# Designing a minibinder against a bacterial phosphotyrosine protein phosphatase I domain-containing protein

Target sequence: MDILLLSNEDTCRSRIAQELLHTFGRGMNISTAGVMEGNCVPDVVCNVMEQNGYGISRKKPSGVGAYAHRSWDYVVTLCKEAEEELSFLTLNAKRQAHFNFEDPFKNRFQSEGEQEQQIATLYETMYRQLYEFYRDELSEQLLPRCTCGANTYCRCE

Starting binder: SFVLYMLKQVILLVKAGQFKKAVTKLIALLEGQDQNSEEIRDLLAAAEERKKFIDDNPNMTEDEKIKVFSDLVTITLKMHHYVKRLNQ

Predicted complex (target, then binder):
């Protein structure tokens, strides 16, 4: 199953979502991109995630243009900006899912401790919603095909 | 707006593999913007470089086509963001 996670800059929300989904199950090929070009994954994001037992990817952020030629089983938007640009781009996806997670960096005058708390709160919110999404939408499509010759979503009728 | 509609047409041309038509239209749209904007000048320079590459390479490999596809989508999206900011 090929999944594109689309955020604003590919520096925080997409990287957390990628690691969480990898933890929830196997058989997902997860790519991350932003509708804008981000600089890097901030150390504070990695540090908060490590405190929760996760090692998120620090690969250079990708712009969505690098993935626009590809076909996807799912395109998942993680913020309103990503959802808005998805309709303009007309990416080739079998299914879409839309989430609106808060940007933990929206207040530039937060202390480092306040940023850490915003990222921790974001992680907890994302964990609950993305686990529910994985359980209800993704896990069934990752099941083995039925040997009765039916489609990938087998109900032997 | 007309410009936003035309940027969508550029995306559709890129997706159809009509790269020369796409980049020609994109350049015309960029030339219609404020040339005192450094952002517009940078996008125009990038689009003109891609047009030169397309013109000079009539038999692009698949990897070259993927790169042109990616670059034209990226330039078009950046122009889309610019125009949306002007309309706020």
């Amino acid at each position: 199953m090929d999944i594109l996670l689309l955020s604003n800059e590919d520096t925080c929300r997409s990287r957390i979502a990628q690691e969480l989904l990898h933890t929830f199950g196997r058989g997902m090929n997860i790519s991350t991109a932003g509708v804008m070009e981000g600089n890097c994954v901030p150390d504070v994001v990695c540090n908060v995630m490590e405190q929760n037992g996760y090692g998120i990817s620090r690969k250079k952020p990708s712009g969505v243009g690098a993935y626009a030629h590809r076909s996807w089983d799912y395109v998942v938007t993680l913020c309103k900006e990503a959802e808005e640009e998805l309709s303009f781009l007309t990416l080739n996806a079998k299914r879409q899912a839309h989430f609106n997670f808060e940007d933990p960096f929206k207040n530039r005058f937060q202390s480092e401790g306040e940023q850490e708390q915003q990222i921790a709160t974001l992680y907890e919110t994302m964990y609950r919603q993305l686990y529910e999404f994985y359980r209800d939408e993704l896990s069934e499509q990752l099941l083995p095909r039925c040997t009765c010759g039916a489609n990938t979503y087998c109900r032997c009728e | 707006s007309f410009v936003l509609y035309m940027l969508k047409q550029v995306i559709l041309l890129v997706k159809a593999g009509q790269f020369k038509k796409a980049v020609t239209k994109l350049i015309a749209l960029l030339e219609g913007q404020d040339q005192n904007s450094e952002e517009i000048r940078d996008l125009l320079a990038a689009a003109e470089e891609r047009k030169k590459f397309i013109d000079d390479n009539p038999n692009m490999t698949e990897d070259e086509k993927i790169k042109v596809f990616s670059d034209l989508v990226t330039i078009t999206l950046k122009m889309h963001h610019y125009v949306k900011r002007l309309n706020q």

All structures and effects described here are computational predictions, assessed at the binding interface rather than measured.

## Step 1: p.Lys78Ile

The mutation p.Lys78Ile is predicted to weaken binding greatly relative to the starting design, the initial running best. Lys78, on the binder's fourth helix, forms a salt bridge with Glu37 in a target loop. Uncharged isoleucine cannot replace this pairing and finds no lasting partner. The hydrogen bond from binder His81 to target Glu85 also disappears.

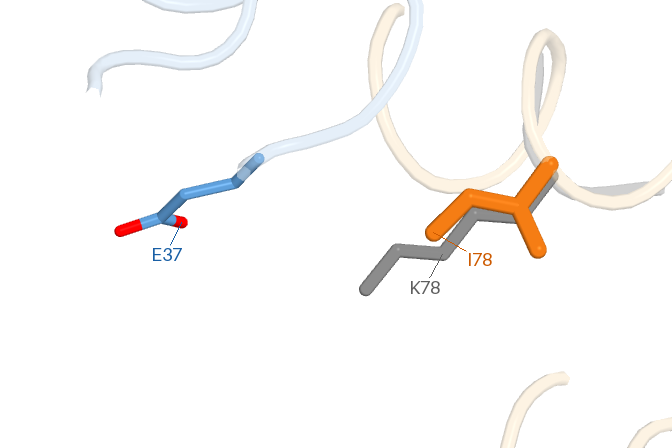
p.Lys78Ile near target Glu37, with the old side chain gray, the new one orange and target residues blue. Throughout, dashed lines are the polar contacts of just the one model drawn; the discussion ignores those that don't recur across predictions.

## Step 2: p.Lys15Met

Once p.Lys15Met is made, the binder is expected to grip the target more loosely than the running best does. Lys15, on the first helix, rests against target Thr90 and hydrogen-bonds to its backbone. Methionine has similar reach but no donor group, and only grazes target Ala68 and Leu89. Binder His81 again loses its bond to target Glu85.

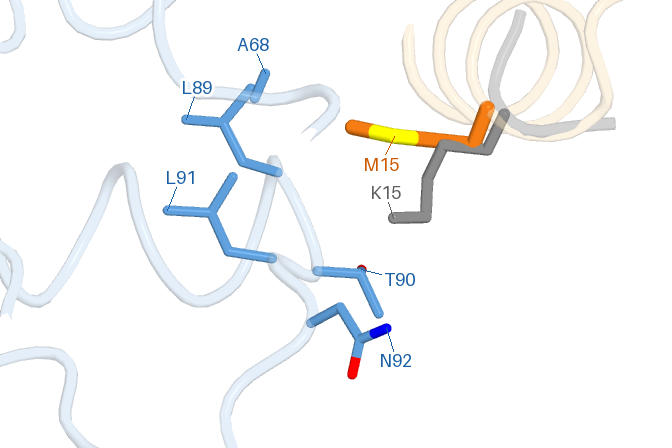
p.Lys15Met with target Ala68, Leu89, Thr90, Leu91 and Asn92.

## Step 3: p.Leu7Phe/p.Lys78Pro

When p.Leu7Phe/p.Lys78Pro is put into the binder, predicted affinity falls sharply. Originally, Leu7 in the first helix lies against target Phe88, and Lys78 pairs with target Glu37. The variant cannot be placed reliably, so its contacts are unknown. Proline removes the charge and may distort the fourth helix, but neither mutation's share can be isolated.

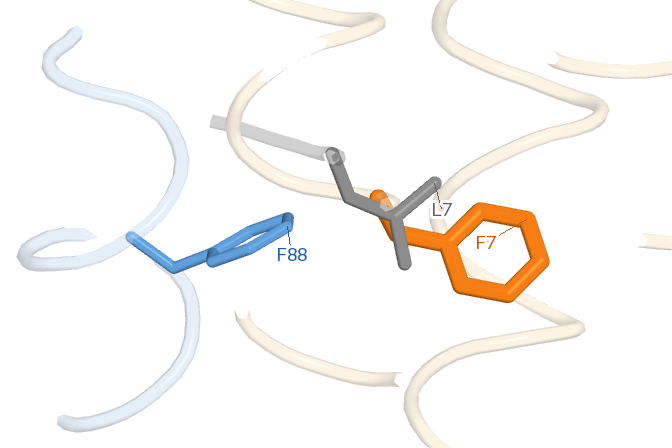
p.Leu7Phe beside target Phe88.

## Step 4: p.Lys78Met

There is reason to expect that p.Lys78Met makes binding much weaker. Methionine keeps lysine's long, flexible shape but makes no persistent target contact. The salt bridge to target Glu37 is lost, as is binder His81's bond to target Glu85. Together with step 1, this suggests that the position needs charge more than length or hydrophobicity.

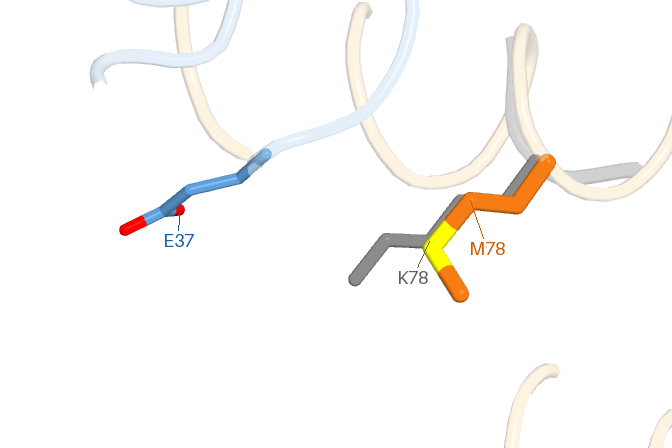
p.Lys78Met near target Glu37.

## Step 5: p.Ser70Leu

If p.Ser70Leu is made, the binder is predicted to bind far worse. Ser70, on the fourth helix, hydrogen-bonds to the backbone of target Gly65 and Ala66. Leucine merely brushes these residues and target Ala68 and His69. Farther along the binder helix, Val73 leaves target Gly65, Leu77 leaves target Val35, and His80 loses its bond to target Glu85. The bulkier side chain may prevent the helix from seating closely.

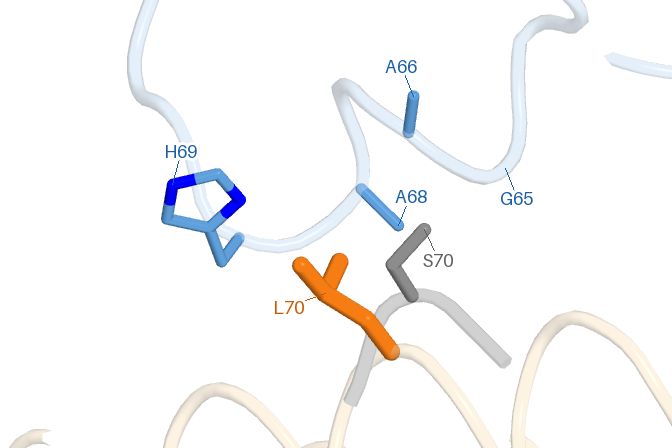
p.Ser70Leu with target Gly65, Ala66, Ala68 and His69.

## Step 6: p.Lys15Glu

The modelled outcome of p.Lys15Glu for engagement of the target is a loss. Glutamate cannot donate lysine's hydrogen bond to the target Thr90 backbone, and only skims target Leu89 and Thr90. Binder Val73 gains contact with target Leu89, but binder Lys8, Leu77 and His80 lose their links to target Ser87, Val35 and Glu85, respectively. As with methionine, the missing donor probably matters.

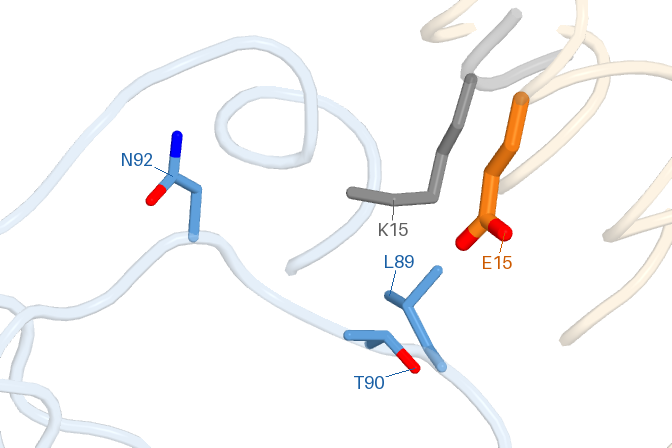
p.Lys15Glu with target Leu89, Thr90 and Asn92.

## Step 7: p.Gly17Arg

The mutation p.Gly17Arg is predicted to improve binding, and it is carried forward in the new running best. Position 17 lies in a binder loop, where neither glycine nor arginine makes sustained contact with the target. The contacts therefore do not explain the gain, although an indirect effect on loop shape or overall charge is possible.

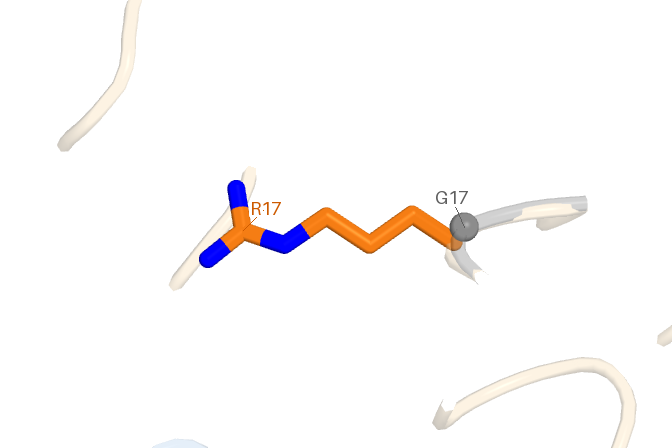
p.Gly17Arg, with no target residue near enough to be drawn.

## Step 8: p.Leu7Tyr

Once p.Leu7Tyr is made, the binder is expected to hold the target much more loosely than the running best does. Tyrosine leans on target Phe88, as leucine does, and binder Lys78 gains contact with target Met36. However, binder Lys8 loses its hydrogen bond to the target Ser87 backbone. The larger ring may shift the first helix, although these modest changes only partly explain so large a drop.

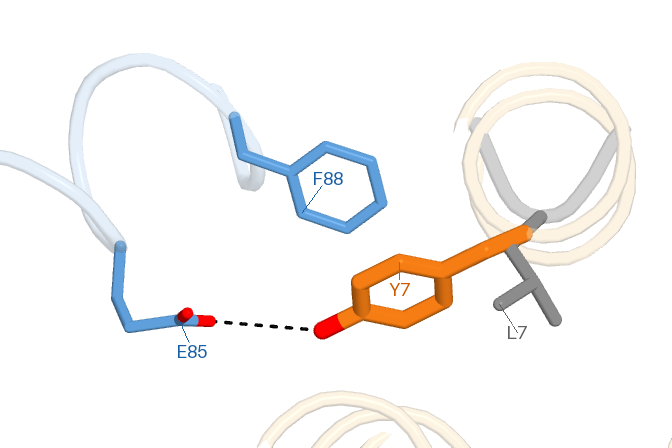
p.Leu7Tyr with target Glu85 and Phe88.

## Step 9: p.Ser70Ala/p.Val73Tyr

With p.Ser70Ala/p.Val73Tyr in the binder, predicted affinity rises, and both fourth-helix mutations join p.Gly17Arg in the running best. Ala70 gives up serine's hydrogen bonds and sits lightly against target Gly65 and Ala66. Tyr73 keeps valine's contacts with target Gly65 and Ala68, and also reaches target Leu89, lying against it and hydrogen-bonding to its backbone.

Binder Lys15 gains a bond to the target Ala68 backbone. Meanwhile, binder Lys8 loses its bond to the target Phe88 backbone, and binder Ile11 and His81 part from target Leu89 and Met36, respectively. Tyrosine's reach and hydroxyl offer a plausible explanation for the gain, but neither mutation is tested alone.

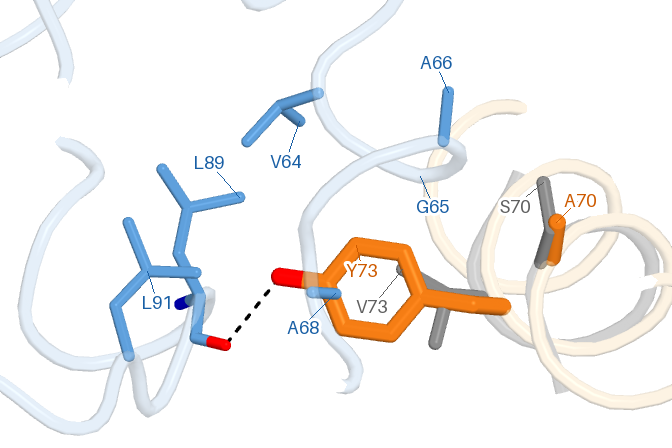
p.Ser70Ala/p.Val73Tyr with target Val64, Gly65, Ala66, Ala68, Leu89 and Leu91.

## Step 10: p.Leu77Lys

There is reason to expect that p.Leu77Lys makes binding far weaker. Leu77, on the fourth helix, nestles against target Phe88 and Leu89. Lysine keeps these contacts, adds target Val35 and Val64, and hydrogen-bonds to the Val35 backbone. Burying a charge among such nonpolar residues probably costs more than the new bond returns.

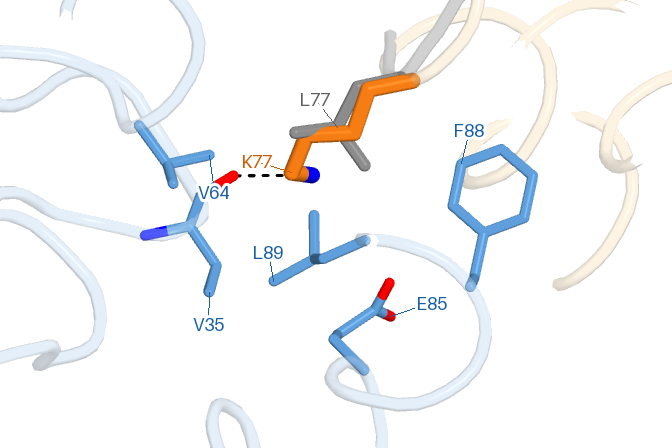
p.Leu77Lys with target Val35, Val64, Glu85, Phe88 and Leu89.

## Step 11: p.Leu7Phe/p.Ala70Pro

If p.Leu7Phe/p.Ala70Pro is made, the binder is predicted to bind much worse. Phe7 still meets target Phe88, Pro70 stays in light contact with target Gly65 and Ala66, and binder His81 gains target Val35. These contacts do not account for the decline. Proline may strain the fourth helix, and the ring at position 7 may fit poorly, as in step 8.

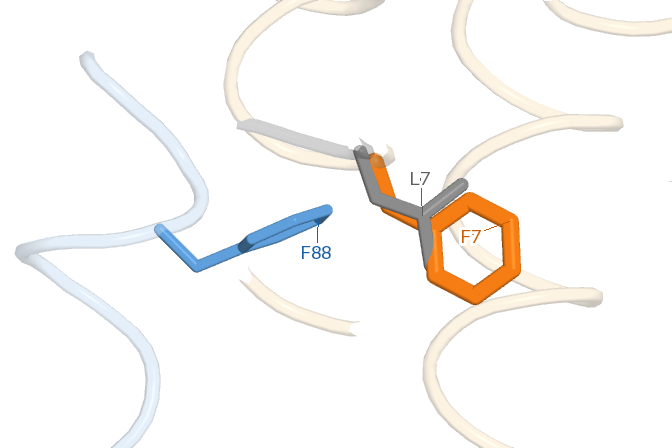
p.Leu7Phe next to target Phe88.

## Step 12: p.Lys8Phe/p.Lys84Asp

The modelled outcome of p.Lys8Phe/p.Lys84Asp is a large loss of target engagement. In the running best, first-helix Lys8 lies along target Phe88 and bonds to the target Ser87 backbone, while fourth-helix Lys84 just reaches target Glu85. No dependable arrangement emerges for the variant. Phenylalanine lacks a side-chain donor and aspartate could repel Glu85, so either mutation may contribute.

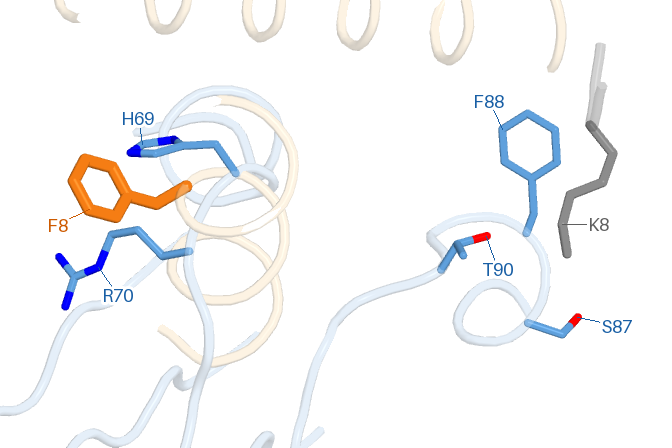
p.Lys8Phe, superimposed on the earlier design's pose, with target His69, Arg70, Ser87, Phe88 and Thr90.

## Step 13: p.Ile66Trp/p.Tyr73Thr

The pair p.Ile66Trp/p.Tyr73Thr is predicted to weaken binding greatly. On the fourth helix, Trp66 keeps isoleucine's contact with target His69. The short Thr73 retains target Gly65 and Ala68 but loses tyrosine's packing and hydrogen bond at target Leu89.

Binder Lys8 and Thr76 gain interactions with target Phe88, and binder His81 with target Met36. However, the polar links from binder Lys15, Lys78 and His81 to target Ala68, Glu37 and Glu85, respectively, vanish. This fits a useful role for Tyr73, though tryptophan may share responsibility.

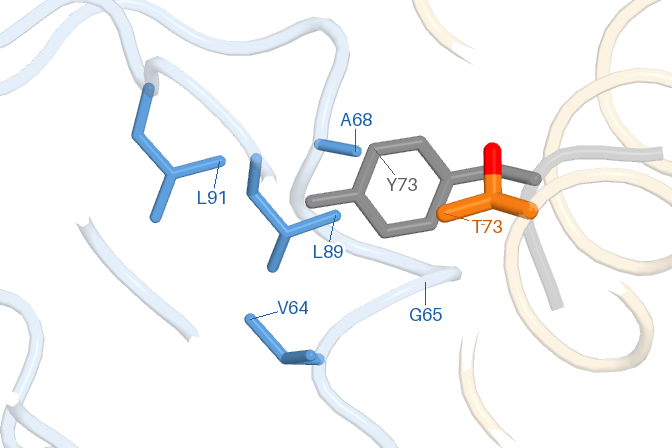
p.Tyr73Thr with target Val64, Gly65, Ala68, Leu89 and Leu91.

## Step 14: p.Lys15Ile/p.Leu77Trp

Once p.Lys15Ile/p.Leu77Trp is made, the expected grip is far looser than that of the running best. Ile15 touches target Thr90 but forfeits lysine's bonds to the target backbone at Ala68 and Thr90. Trp77 extends beyond target Phe88 and Leu89 to Val35, Met36 and Glu85, bonding to the Val35 backbone. Binder His81 loses its bond to target Glu85. Both the missing donor and crowding by tryptophan could be responsible.

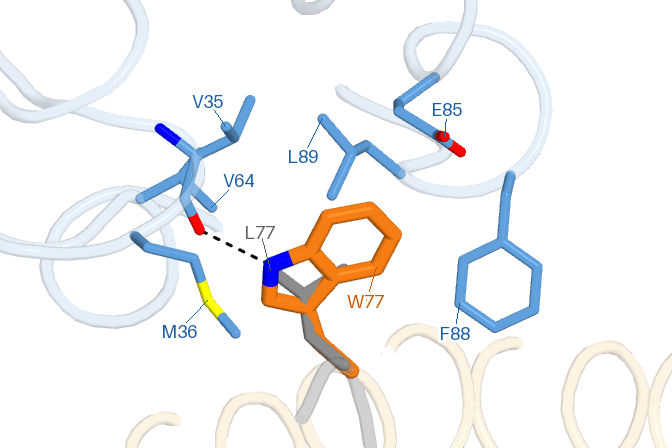
p.Leu77Trp with target Val35, Met36, Val64, Glu85, Phe88 and Leu89.

## Step 15: p.Lys8Tyr/p.Phe69Tyr

When p.Lys8Tyr/p.Phe69Tyr is introduced, predicted affinity falls steeply. Tyr69, on the fourth helix, preserves phenylalanine's contacts with target Ala68 and His69, whereas Tyr8 keeps neither of lysine's partners, target Ser87 and Phe88. Binder Leu7 and Ile11 also leave Phe88, and binder Lys15 loses its bond to target Ala68. Instead, binder Gln18 and Phe19 meet target Leu89, and binder Ala22 meets Phe88. The binder appears to shift, though either mutation could be the cause.

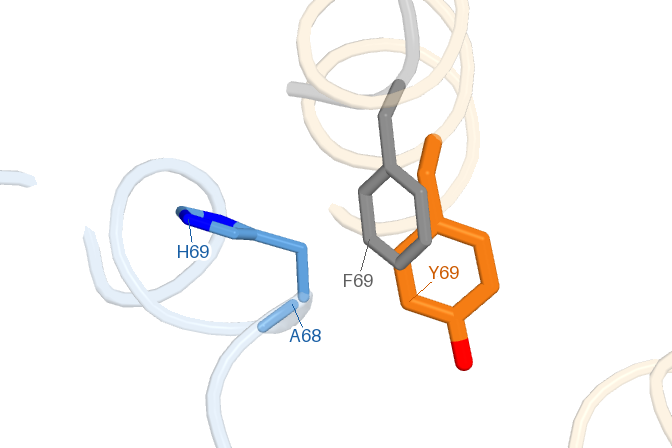
p.Phe69Tyr with target Ala68 and His69.

## Step 16: p.Ala70Leu/p.Leu77Tyr

There is reason to expect that p.Ala70Leu/p.Leu77Tyr makes binding much weaker. Leu70 meets target His69 in place of Gly65 and Ala66. Tyr77 retains target Phe88 and Leu89, adds Val64, and hydrogen-bonds to target Glu85 and the Val35 backbone. Binder His81 trades Glu85 for that same backbone, and binder Lys78 loses its salt bridge to target Glu37. Added bulk at either site may displace these polar pairings.

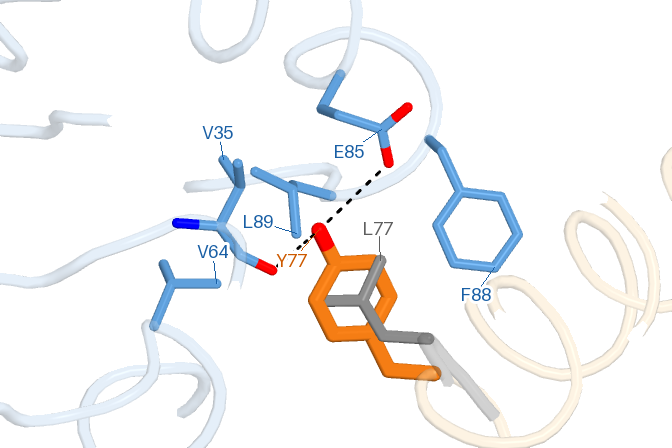
p.Leu77Tyr with target Val35, Val64, Glu85, Phe88 and Leu89.

## Step 17: p.Lys8Met/p.Leu77His

If p.Lys8Met/p.Leu77His is made, the binder is predicted to bind far worse. Met8 contacts target Phe88 and Thr90 but cannot bond to target Ser87 as lysine does. His77 keeps target Phe88 and Leu89, and adds packing and a backbone bond at target Val35. Binder His81 exchanges target Glu85 for Met36, while binder Lys15 and Lys78 lose target Ala68 and Glu37, respectively. Once again, the new Val35 bond appears insufficient to offset the other changes.

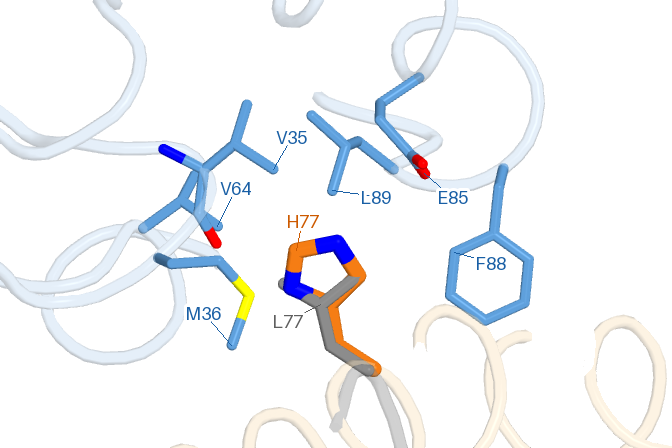
p.Leu77His with target Val35, Met36, Val64, Glu85, Phe88 and Leu89.

## Step 18: p.Leu7Ile/p.Ile11Phe

The modelled outcome of p.Leu7Ile/p.Ile11Phe is a large loss of engagement. Both original first-helix residues rest on target Phe88, but neither replacement stays in touch with the target. Binder Lys8 lets go of target Ser87 and Phe88, and binder Lys15 of target Ala68. Binder Ala22 now meets Phe88, while binder Tyr73 touches target Leu91 and bonds to the target Thr90 backbone. This rearrangement suggests that side-chain shape matters here as well as hydrophobicity.

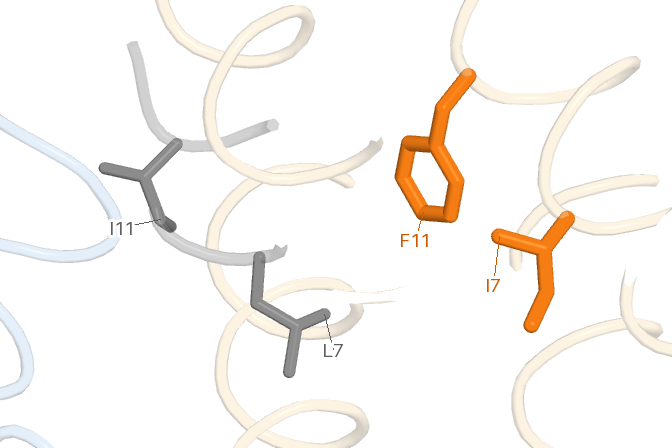
p.Leu7Ile/p.Ile11Phe, with the old binder overlaid on the new pose and no target residue near enough to be drawn.

## The final design and what the target favors

The overall best design comes from step 9 and carries p.Gly17Arg/p.Ser70Ala/p.Val73Tyr. It is predicted to bind far better than the starting design, with a confidently modelled interface.

Final binder: SFVLYMLKQVILLVKARQFKKAVTKLIALLEGQDQNSEEIRDLLAAAEERKKFIDDNPNMTEDEKIKVFADLYTITLKMHHYVKRLNQ

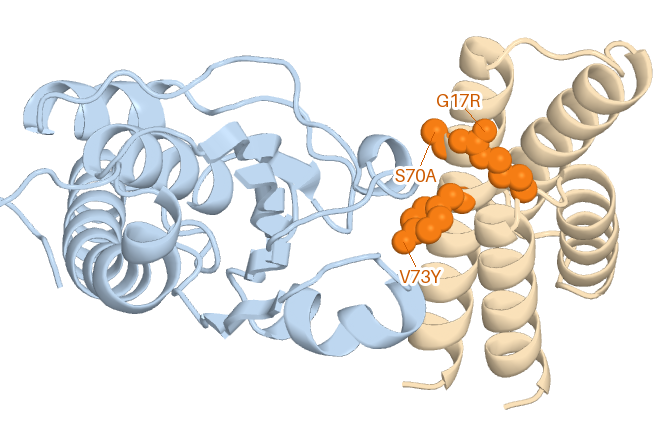
The final complex, with the target pale blue, the binder pale orange and side chains that differ from the start shown as orange spheres.

The predictions favor aliphatic binder residues around target Phe88: Leu7, Ile11 and Leu77, the last also covering target Leu89. Along target Gly65 to His69, the favored design presents hydrophobic Ile66 and Phe69, a small residue at position 70, and Tyr73, which extends to the Leu89 backbone.

Around this core, the models favor polar partners. Binder Lys8 and Lys15 donate hydrogen bonds to the target backbone, binder Lys78 pairs with target Glu37, and binder His80 and His81 bond to target Glu85. Binder Arg17 is favored without any steady target contact.

The predictions argue against replacing the binder's lysines at positions 8, 15 and 78, or placing aromatic rings at 7, leucine at 70, charge or rings at 77, or proline in the fourth helix. Several of these preferences rest only on paired mutations. Extra contacts alone are a poor guide: every replacement of binder Leu77 reaches more of the target, yet each of those variants is predicted to bind far worse.